The target is a DUF4864 domain-containing protein from Paracoccaceae.

Target sequence: MRCTVLAFGLALFCWAPAAAQETTVTADAGIRAVIEAQMQAFRAGDTGAAFSHASPMIQRMFGGVDGFERMVSGQYPMIWQPGDVRFLGLRQERGLPMQRILLKDSGGALHLFDYEMTESGGVWRINGVFPVEGETGA

Starting binder sequence: MSEEEKKERMEKAYDWLKKLLEENAEELSQMPNLQLKEAYVKVNVENAIKKFGVEGEEELKELFRKLYDEVIEEYKEEEAAQ

Computed backbone of the complex, before any changes:
Amino acid sequence: MRCTVLAFGLALFCWAPAAAQETTVTADAGIRAVIEAQMQAFRAGDTGAAFSHASPMIQRMFGGVDGFERMVSGQYPMIWQPGDVRFLGLRQERGLPMQRILLKDSGGALHLFDYEMTESGGVWRINGVFPVEGETGA
Amino acid sequence: MSEEEKKERMEKAYDWLKKLLEENAEELSQMPNLQLKEAYVKVNVENAIKKFGVEGEEELKELFRKLYDEVIEEYKEEEAAQ
């Protein structure tokens, strides 16, 4: 009745360190830091710094920093000069992290956005910003 | 400027924009984001106007929106055929 069978030899195949995810344990913090840094760069008028947080795809598609500036200032004026920001839920969509943000613009109006994030070279980057319709009422 | 010259500049801008779309077709086809599409159209039409001296910015934007959809659809069809 004593099953003191030592299965130590059978576990030789099961050597798998489970610590590989610790480099991404700060995904929420890393994502938050990148979005906050880009917004601080916009508030400071440092478009070059803000551009550095955009994904390589975004950096290529608008003709560099100048086109990026025109895209943001024209299409996203509330991000171009952001007020208060609150970080809401973080979820996965289509294999990418989506960070929901509540943003107050300079006029005090509230906007909901989902920030699509991607990781490039071990660094989080902003790959897209999507307005959230119907969640803000009206 | 003559009507012939205006047409020539528009055609050059259109061809340049078409090539740009074809070069980016894979990435654009993976981004079903209307707001990004509109920004892409606006900024690159502005770039084309600076490059070629086009008159008729709104006309070129309308043409480019249509071209955008056509190129992306063609890319998806070609990808499916492989």

Nothing here is measured: every structure and every effect on binding comes from a structure prediction model.

Problem: The starting binder is our template, the design each step modifies and is compared with. Which way does predicted affinity move with Met31 to Leu and Ala39 to Ile?

Solution: Sharply downward. In the template, loop residue Met31 rests on the target's Met57 and Met61, and Ala39, in helix 2, lies against its Gln75. The variant cannot be placed reliably. Branched isoleucine may need more room than alanine leaves, though either change could be responsible.

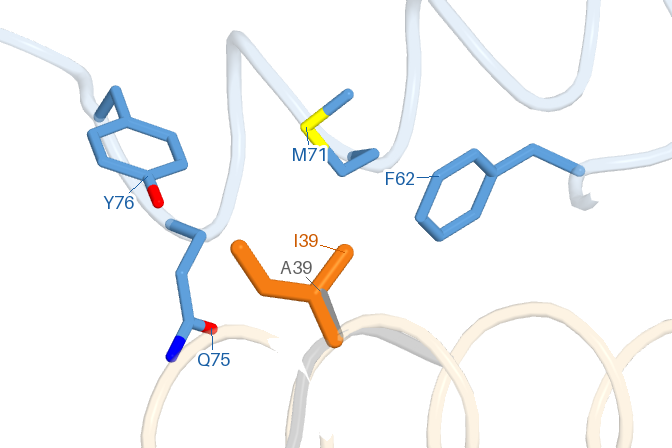
Ala39 to Ile, overlaid on the template's pose, with the old side chain gray, the new one orange and target Phe62, Met71, Gln75 and Tyr76 blue. Here and below, any dashes link polar atoms that lie close in one sampled model; the discussion ignores those that don't recur across predictions.

Problem: Is the binder improved by Asn33 to Tyr and Ala39 to Trp?

Solution: It appears not; predicted binding is far worse. Loop residue Asn33 originally lies on target Phe130, and Ala39 beside target Gln75. With large rings at both positions, no dependable binding mode emerges, which suggests crowding at one or both.

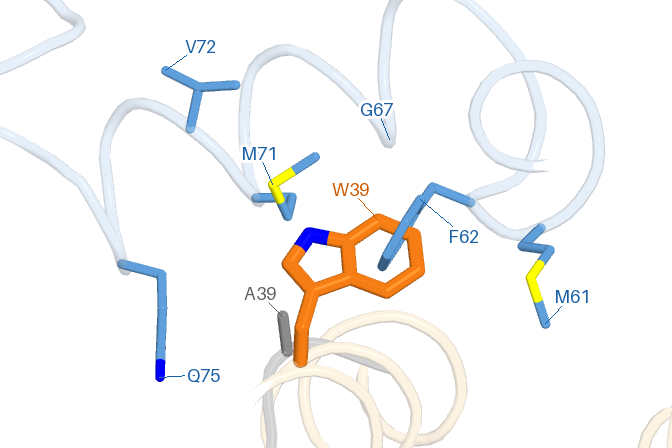
Ala39 to Trp, overlaid on the template's pose near target Phe62, Met71 and Gln75.

Problem: What should we expect from Val43 to Ala and Glu46 to Asn?

Solution: Binding is likely much impaired. On helix 2, Val43 nestles among the target's Phe62, Gly67, Arg70 and Met71, while Glu46 forms a salt bridge with Arg70. Removing nonpolar bulk and a complementary charge together plausibly explains why the model finds no convincing placement.

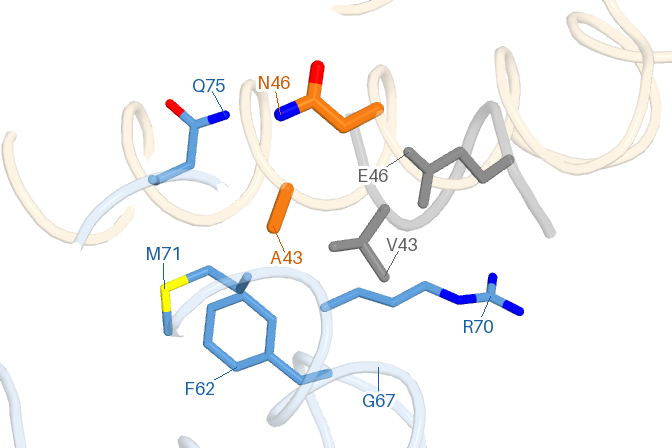
Val43 to Ala and Glu46 to Asn, with target Phe62, Gly67, Arg70 and Met71.

Problem: Where does predicted affinity go with Gln35 to Tyr and Lys50 to Ile?

Solution: It stays about level. Position 35, in helix 2, trades contact with target Tyr76 for target Pro131, perhaps an even exchange. Position 50 remains peripheral, grazing target Asp66 as lysine and target Arg70 as isoleucine. The binder's Val43 loses its packing against Arg70.

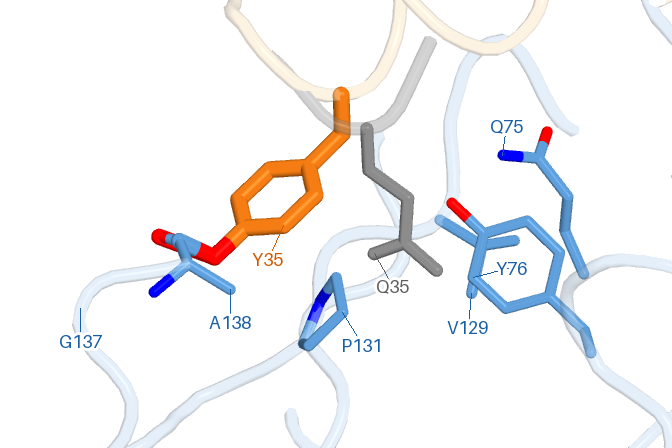
Gln35 to Tyr, with target Gln75, Tyr76 and Pro131.

Problem: Do Glu27 to Asp and Tyr40 to Trp improve the binder?

Solution: Apparently not; modelled binding worsens. Asp27, in helix 1, preserves the contact with target Met57 and the salt bridge to target Arg60. Trp40, in helix 2, keeps tyrosine's contact with target Met61, adds Phe62 and hydrogen-bonds to Met61's backbone, a bond the binder's Asn44 loses. These contacts do not readily explain the decline.

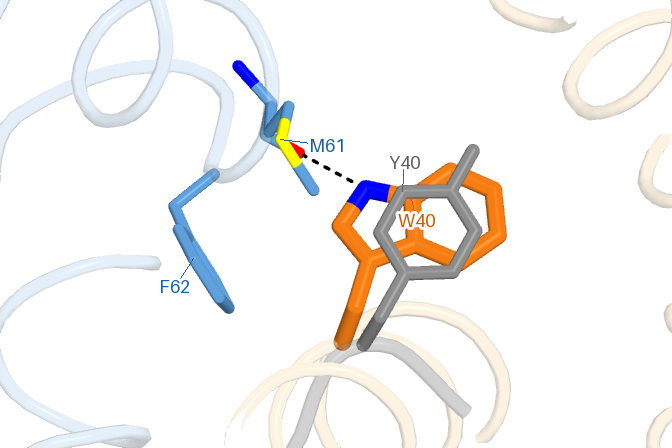
Tyr40 to Trp, with target Met61 and Phe62.

Problem: How should Ala39 to Asn and Val43 to Lys compare with the template?

Solution: Likely far worse, with no trustworthy pose. Position 39 grows beside target Gln75. Lysine replaces a valine suited to the target's nonpolar Phe62 and Met71, and brings positive charge toward its Arg70. Either could spoil the fit.

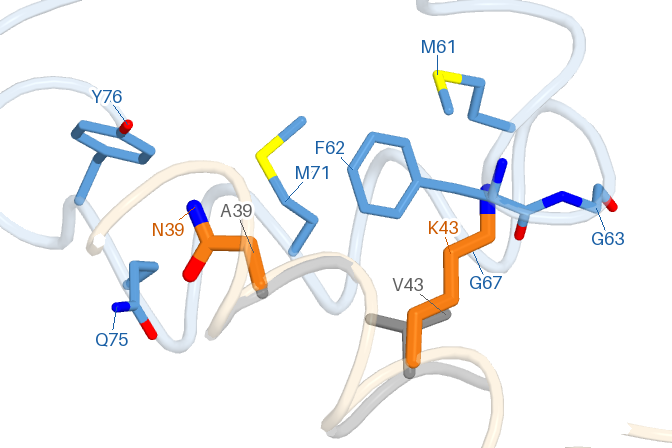
Val43 to Lys and Ala39 to Asn, overlaid on the template's pose near target Phe62, Met71 and Gln75.

Problem: Which way does predicted affinity move with Pro32 to Lys and Gln35 to Leu?

Solution: Upward, and this becomes the template. Where glutamine lay only on target Tyr76, Leu35 also covers target Pro131, a good nonpolar match for these rings. In the loop, Pro32 had no lasting contact, and Lys32 just brushes target Phe130. The binder's Asn33 gains hydrogen bonds to target Tyr76 and the Val129 backbone, and Ala39 meets target Met71, although Leu28 leaves target Met61. Leucine's packing, a loop freed from proline, or both may be helping.

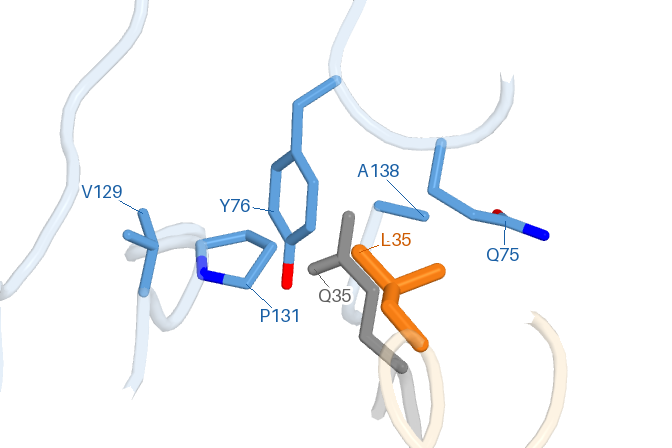
Gln35 to Leu, with target Tyr76, Val129 and Pro131.

Problem: Is the binder improved by Glu27 to Arg and Leu36 to Glu?

Solution: It seems not; predicted binding weakens, and the binder docks differently. Arg27 loses target Met57 and the salt bridge to Arg60, whose charge it now shares. Leu36, in helix 2, sat against the target's Ile58, Phe62 and Met71, whereas Glu36 lies on Met61. Charge repulsion and lost hydrophobic packing could both contribute.

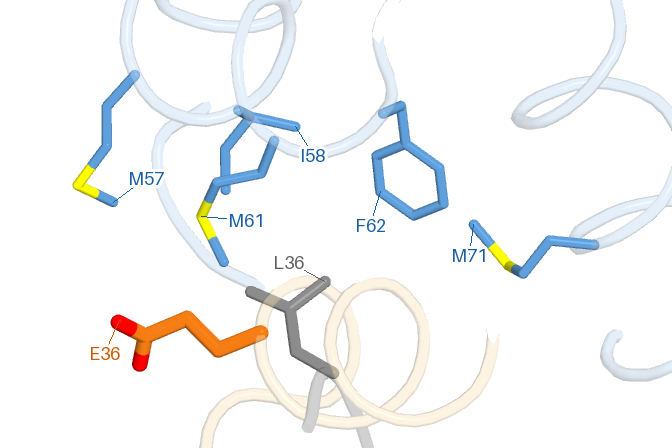
Leu36 to Glu, with target Ile58, Met61, Phe62 and Met71.

Problem: What is the expected result of Asn33 to Asp and Ala39 to Gly?

Solution: Likely comparable binding, so the template stands. Asp33 keeps asparagine's hydrogen bonds to target Tyr76 and the Val129 backbone, and still lies on Phe130. Gly39 only skims the target's Phe62, Met71 and Gln75, where alanine packed. The binder's Tyr40 gains target Phe62, while Asn44 and Asn47 lose hydrogen bonds to the target's backbone, so gains and losses may cancel.

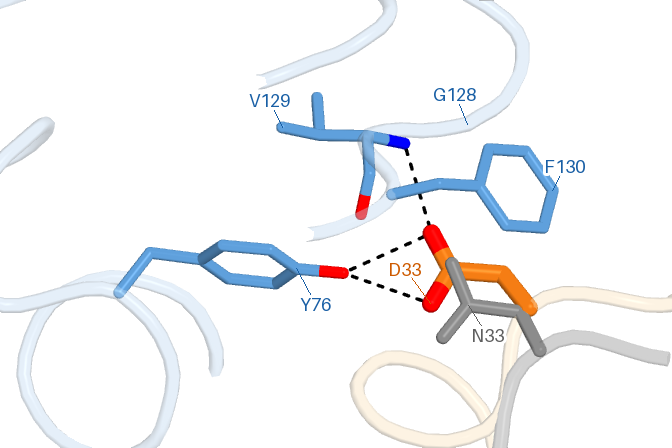
Asn33 to Asp, with target Tyr76, Val129 and Phe130.

Problem: Where does predicted affinity go with Glu27 to Asp and Ala39 to Gly?

Solution: Up, and both changes enter the template. Asp27 retains target Met57 and the Arg60 salt bridge. Gly39 repeats the previous step's pattern: lighter contact of its own, Tyr40 reaching target Phe62, and the Asn44 and Asn47 backbone bonds lost. This time, the backbone of the binder's Leu35 also hydrogen-bonds to target Gln75. Glycine may let helix 2 settle closer, but each change has appeared before without a gain, so neither earns the credit alone.

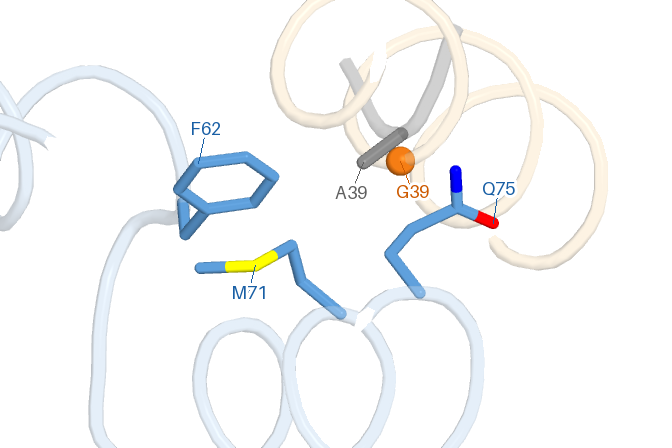
Ala39 to Gly, with target Phe62, Met71 and Gln75.

Problem: Do Leu36 to Met and Tyr68 to Arg improve the binder?

Solution: Apparently not; the prediction hardly changes. Leu36 now contacts the target's Ile58, Met61, Phe62 and Met71. Methionine keeps Ile58 and Met71 and, being flexible and nonpolar, seems an adequate substitute. Position 68, in helix 3, stays clear of the target with either side chain.

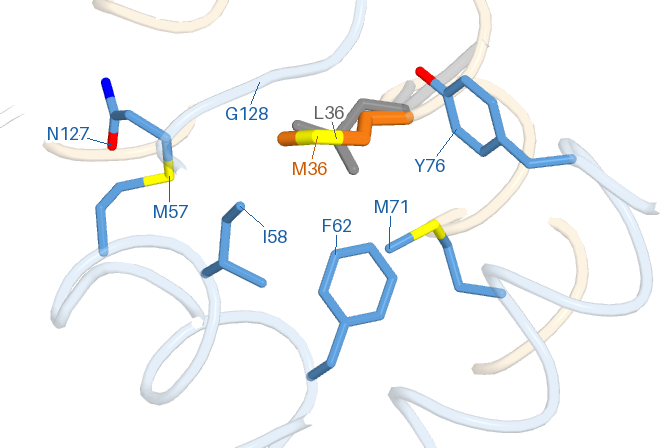
Leu36 to Met, with target Ile58, Phe62 and Met71.

Problem: How should Leu28 to Met and Leu36 to Glu compare with the template?

Solution: Binding is likely impaired. In helix 1, Met28 rests on target Met61, as the template's leucine does. Glu36 abandons leucine's hydrophobic patch, lying on target Tyr76 and hydrogen-bonding to it and the Val129 backbone. The binder's Val43 also loses target Phe62. New hydrogen bonds apparently do not repay the lost packing.

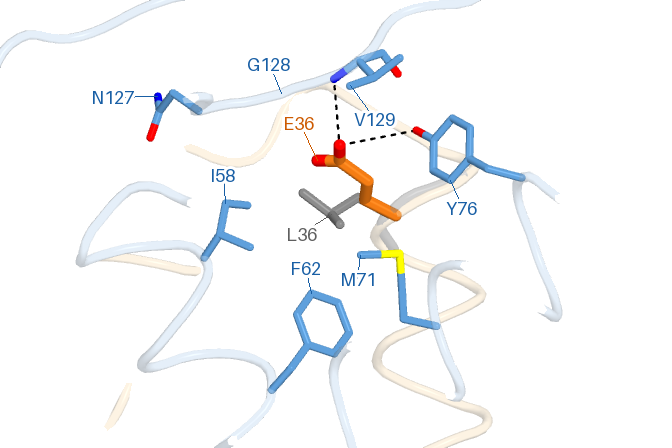
Leu36 to Glu, with target Ile58, Phe62, Tyr76 and Val129.

Problem: Which way does predicted affinity move with Asn24 to Arg and Leu36 to Met?

Solution: Neither way, to any real extent. Asn24, in helix 1, had no persistent partner; arginine reaches the backbone of target Arg60 with a hydrogen bond, yet the pair brings no gain. Met36 holds the target's Ile58, Met61 and Phe62 while losing Met71, again suggesting that methionine can stand in for leucine.

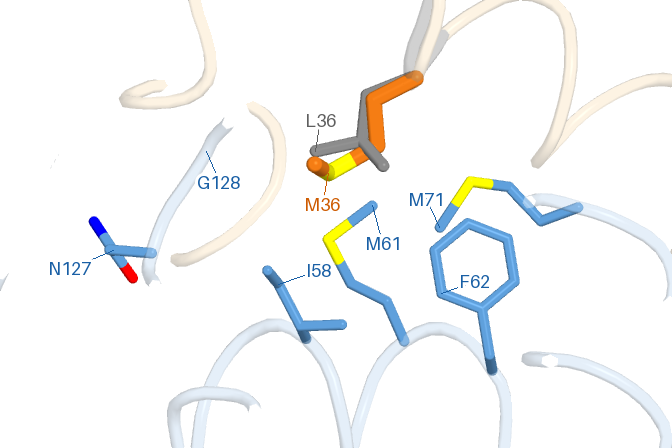
Leu36 to Met, with target Ile58, Met61, Phe62 and Met71.

Problem: Is the binder improved by Asn33 to Gly and Leu36 to Ile?

Solution: It appears not; modelled binding falls steeply. Gly33 forfeits the hydrogen bonds to target Tyr76 and Val129 and scarcely meets Phe130. Ile36 retains only target Phe62, and the bond from Leu35 to target Gln75 disappears. Isoleucine branches nearer the backbone than leucine and may fit poorly, though the stripped loop could matter as much.

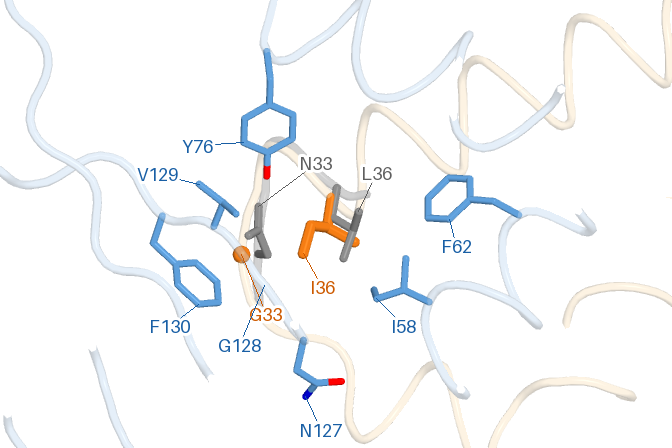
Leu36 to Ile and Asn33 to Gly, with target Phe62, Tyr76, Val129 and Phe130.

Problem: What should we expect from Asp27 to Ser and Leu28 to Thr?

Solution: Likely much weaker binding, with no reliable placement. Serine cannot replace Asp27's salt bridge to target Arg60, and threonine offers target Met61 less nonpolar surface than Leu28. Together they probably undo helix 1's hold.

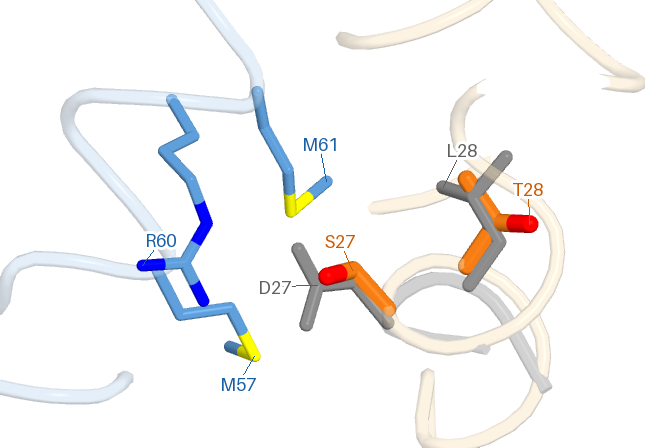
Asp27 to Ser and Leu28 to Thr, overlaid on the template's pose near target Met57, Arg60 and Met61.

Problem: Where does predicted affinity go with Leu36 to Ala and Glu38 to Val?

Solution: Far down. Ala36 merely grazes the target's Phe62 and Tyr76, presumably leaving leucine's space unfilled. Val38, in helix 2, packs against target Gln75, which glutamate only brushed, but Leu35 loses its backbone hydrogen bond to that residue.

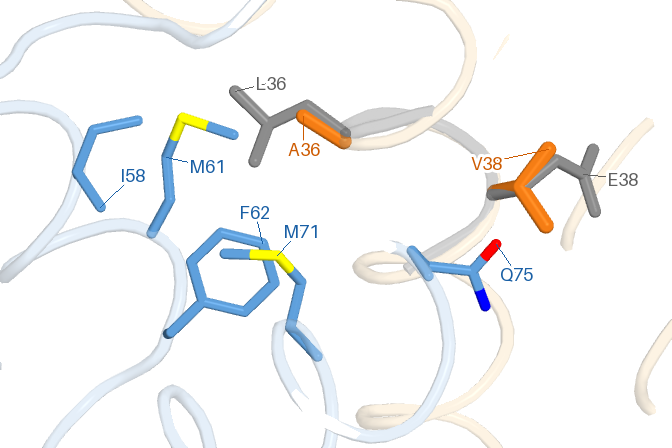
Leu36 to Ala and Glu38 to Val, with target Ile58, Phe62, Met71 and Gln75.

Problem: Do Asn33 to Gly and Gly39 to Asp improve the binder?

Solution: It seems not; predicted binding is much worse, and the pose shifts. Gly33 loses hold of the target's Tyr76, Val129 and Phe130. Asp39 presses on its Phe62, Met71 and Tyr76, hydrogen-bonding to the tyrosine. The binder's Leu35 loses target Gln75 and Tyr76, and Leu36 loses target Ile58. Aspartate may wedge the helix aside while placing charge on a nonpolar surface, compounding the loop's loss.

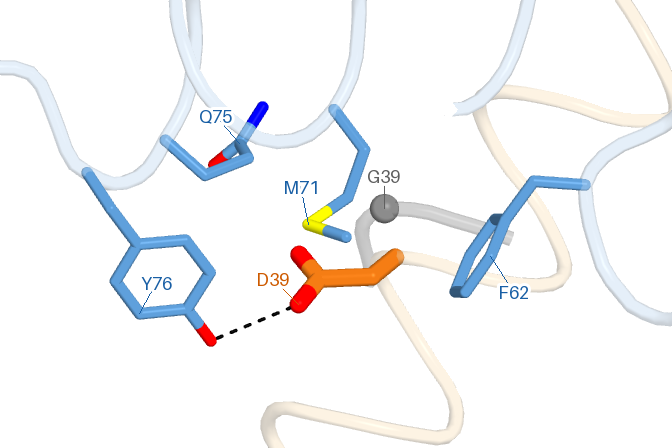
Gly39 to Asp, with target Phe62, Met71, Gln75 and Tyr76.

Problem: How should Asp27 to Leu and Leu36 to Val compare with the template?

Solution: Likely far worse. Leu27 lies on the target's Met57 and Met61 but gives up the Arg60 salt bridge. Val36, probably too short for leucine's patch, only brushes target Tyr76. The binder shifts, with Leu35 losing target Gln75 and Pro131, and Val43 losing its backbone hydrogen bond to target Arg70.

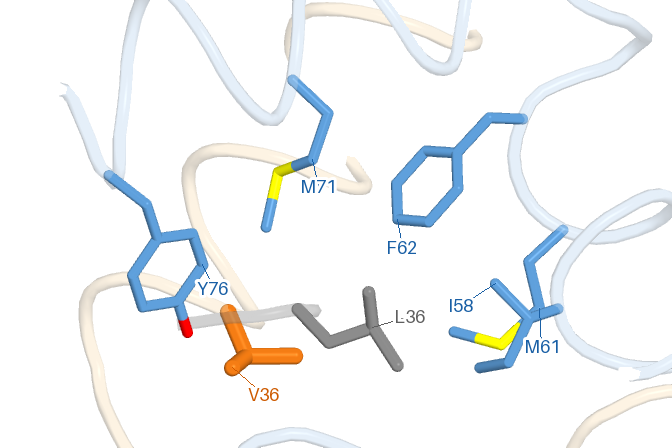
Leu36 to Val, with target Ile58, Met61, Phe62, Met71 and Tyr76.

Problem: Which way does predicted affinity move with Leu28 to Val and Lys32 to Ala?

Solution: Steeply downward. Val28 hardly reaches target Met61, which leucine covered, while position 32 skims target Phe130 before and after. Lost reach at 28 is the visible suspect, though so small a difference in contacts does not fully explain the drop.

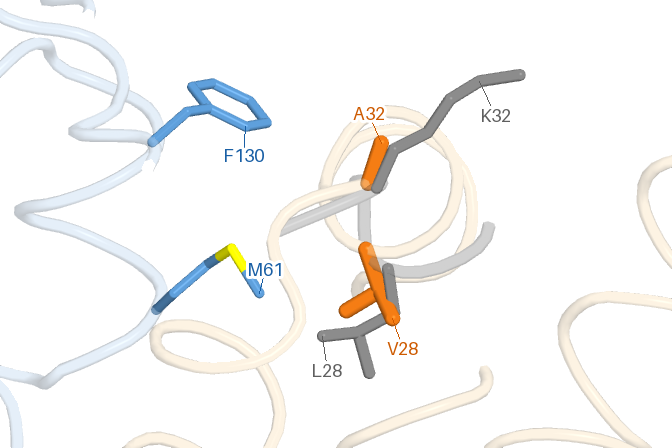
Leu28 to Val and Lys32 to Ala, with target Met61 and Phe130.

The best design is therefore the template carrying Glu27 to Asp, Pro32 to Lys, Gln35 to Leu and Ala39 to Gly. It is predicted to bind far better than the starting binder, with a confidently modelled interface.

Final binder sequence: MSEEEKKERMEKAYDWLKKLLEENAEDLSQMKNLLLKEGYVKVNVENAIKKFGVEGEEELKELFRKLYDEVIEEYKEEEAAQ

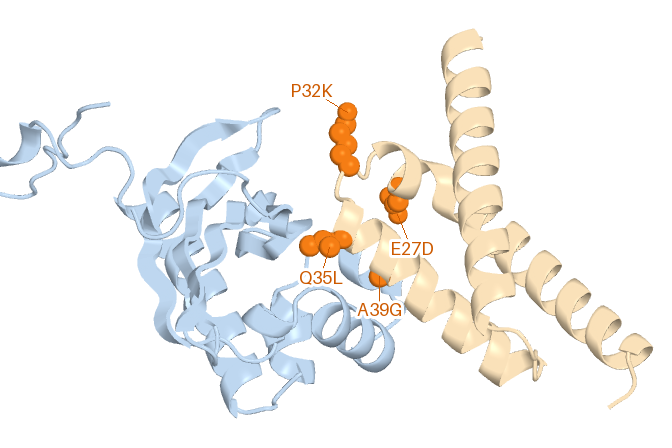
The whole final complex, with the target pale blue, the binder pale orange and side chains that differ from the start as orange spheres.

What does this target want from a binder? Because the changes come in pairs, the lesson at any one position is an inference. The predictions favor a nonpolar center: leucine, or comparably methionine, at binder position 36 against the target's Ile58, Met61, Phe62 and Met71. Around it, the best design sets Leu28, Met31 and Tyr40 on target Met61, Val43 on target Phe62 and Met71, and Leu35 on target Tyr76 and Pro131. Position 39 does best when tiny, as glycine or alanine.

At the edges, the predictions favor acidic side chains at binder positions 27 and 46, facing the target's Arg60 and Arg70, with the binder's Asn47 also bonding to Arg70. Asparagine or aspartate at 33 suits hydrogen bonding to target Tyr76 and the Val129 backbone.

They argue against anything larger than alanine at 39, against short, beta-branched or charged residues at 36, and against shortening Leu28, losing the acid at 27, or putting alanine or lysine at 43. Glycine or tyrosine at 33 also appears only in poorly rated designs. An added hydrogen bond is not enough to expect tighter binding, especially when it comes at the cost of nonpolar packing.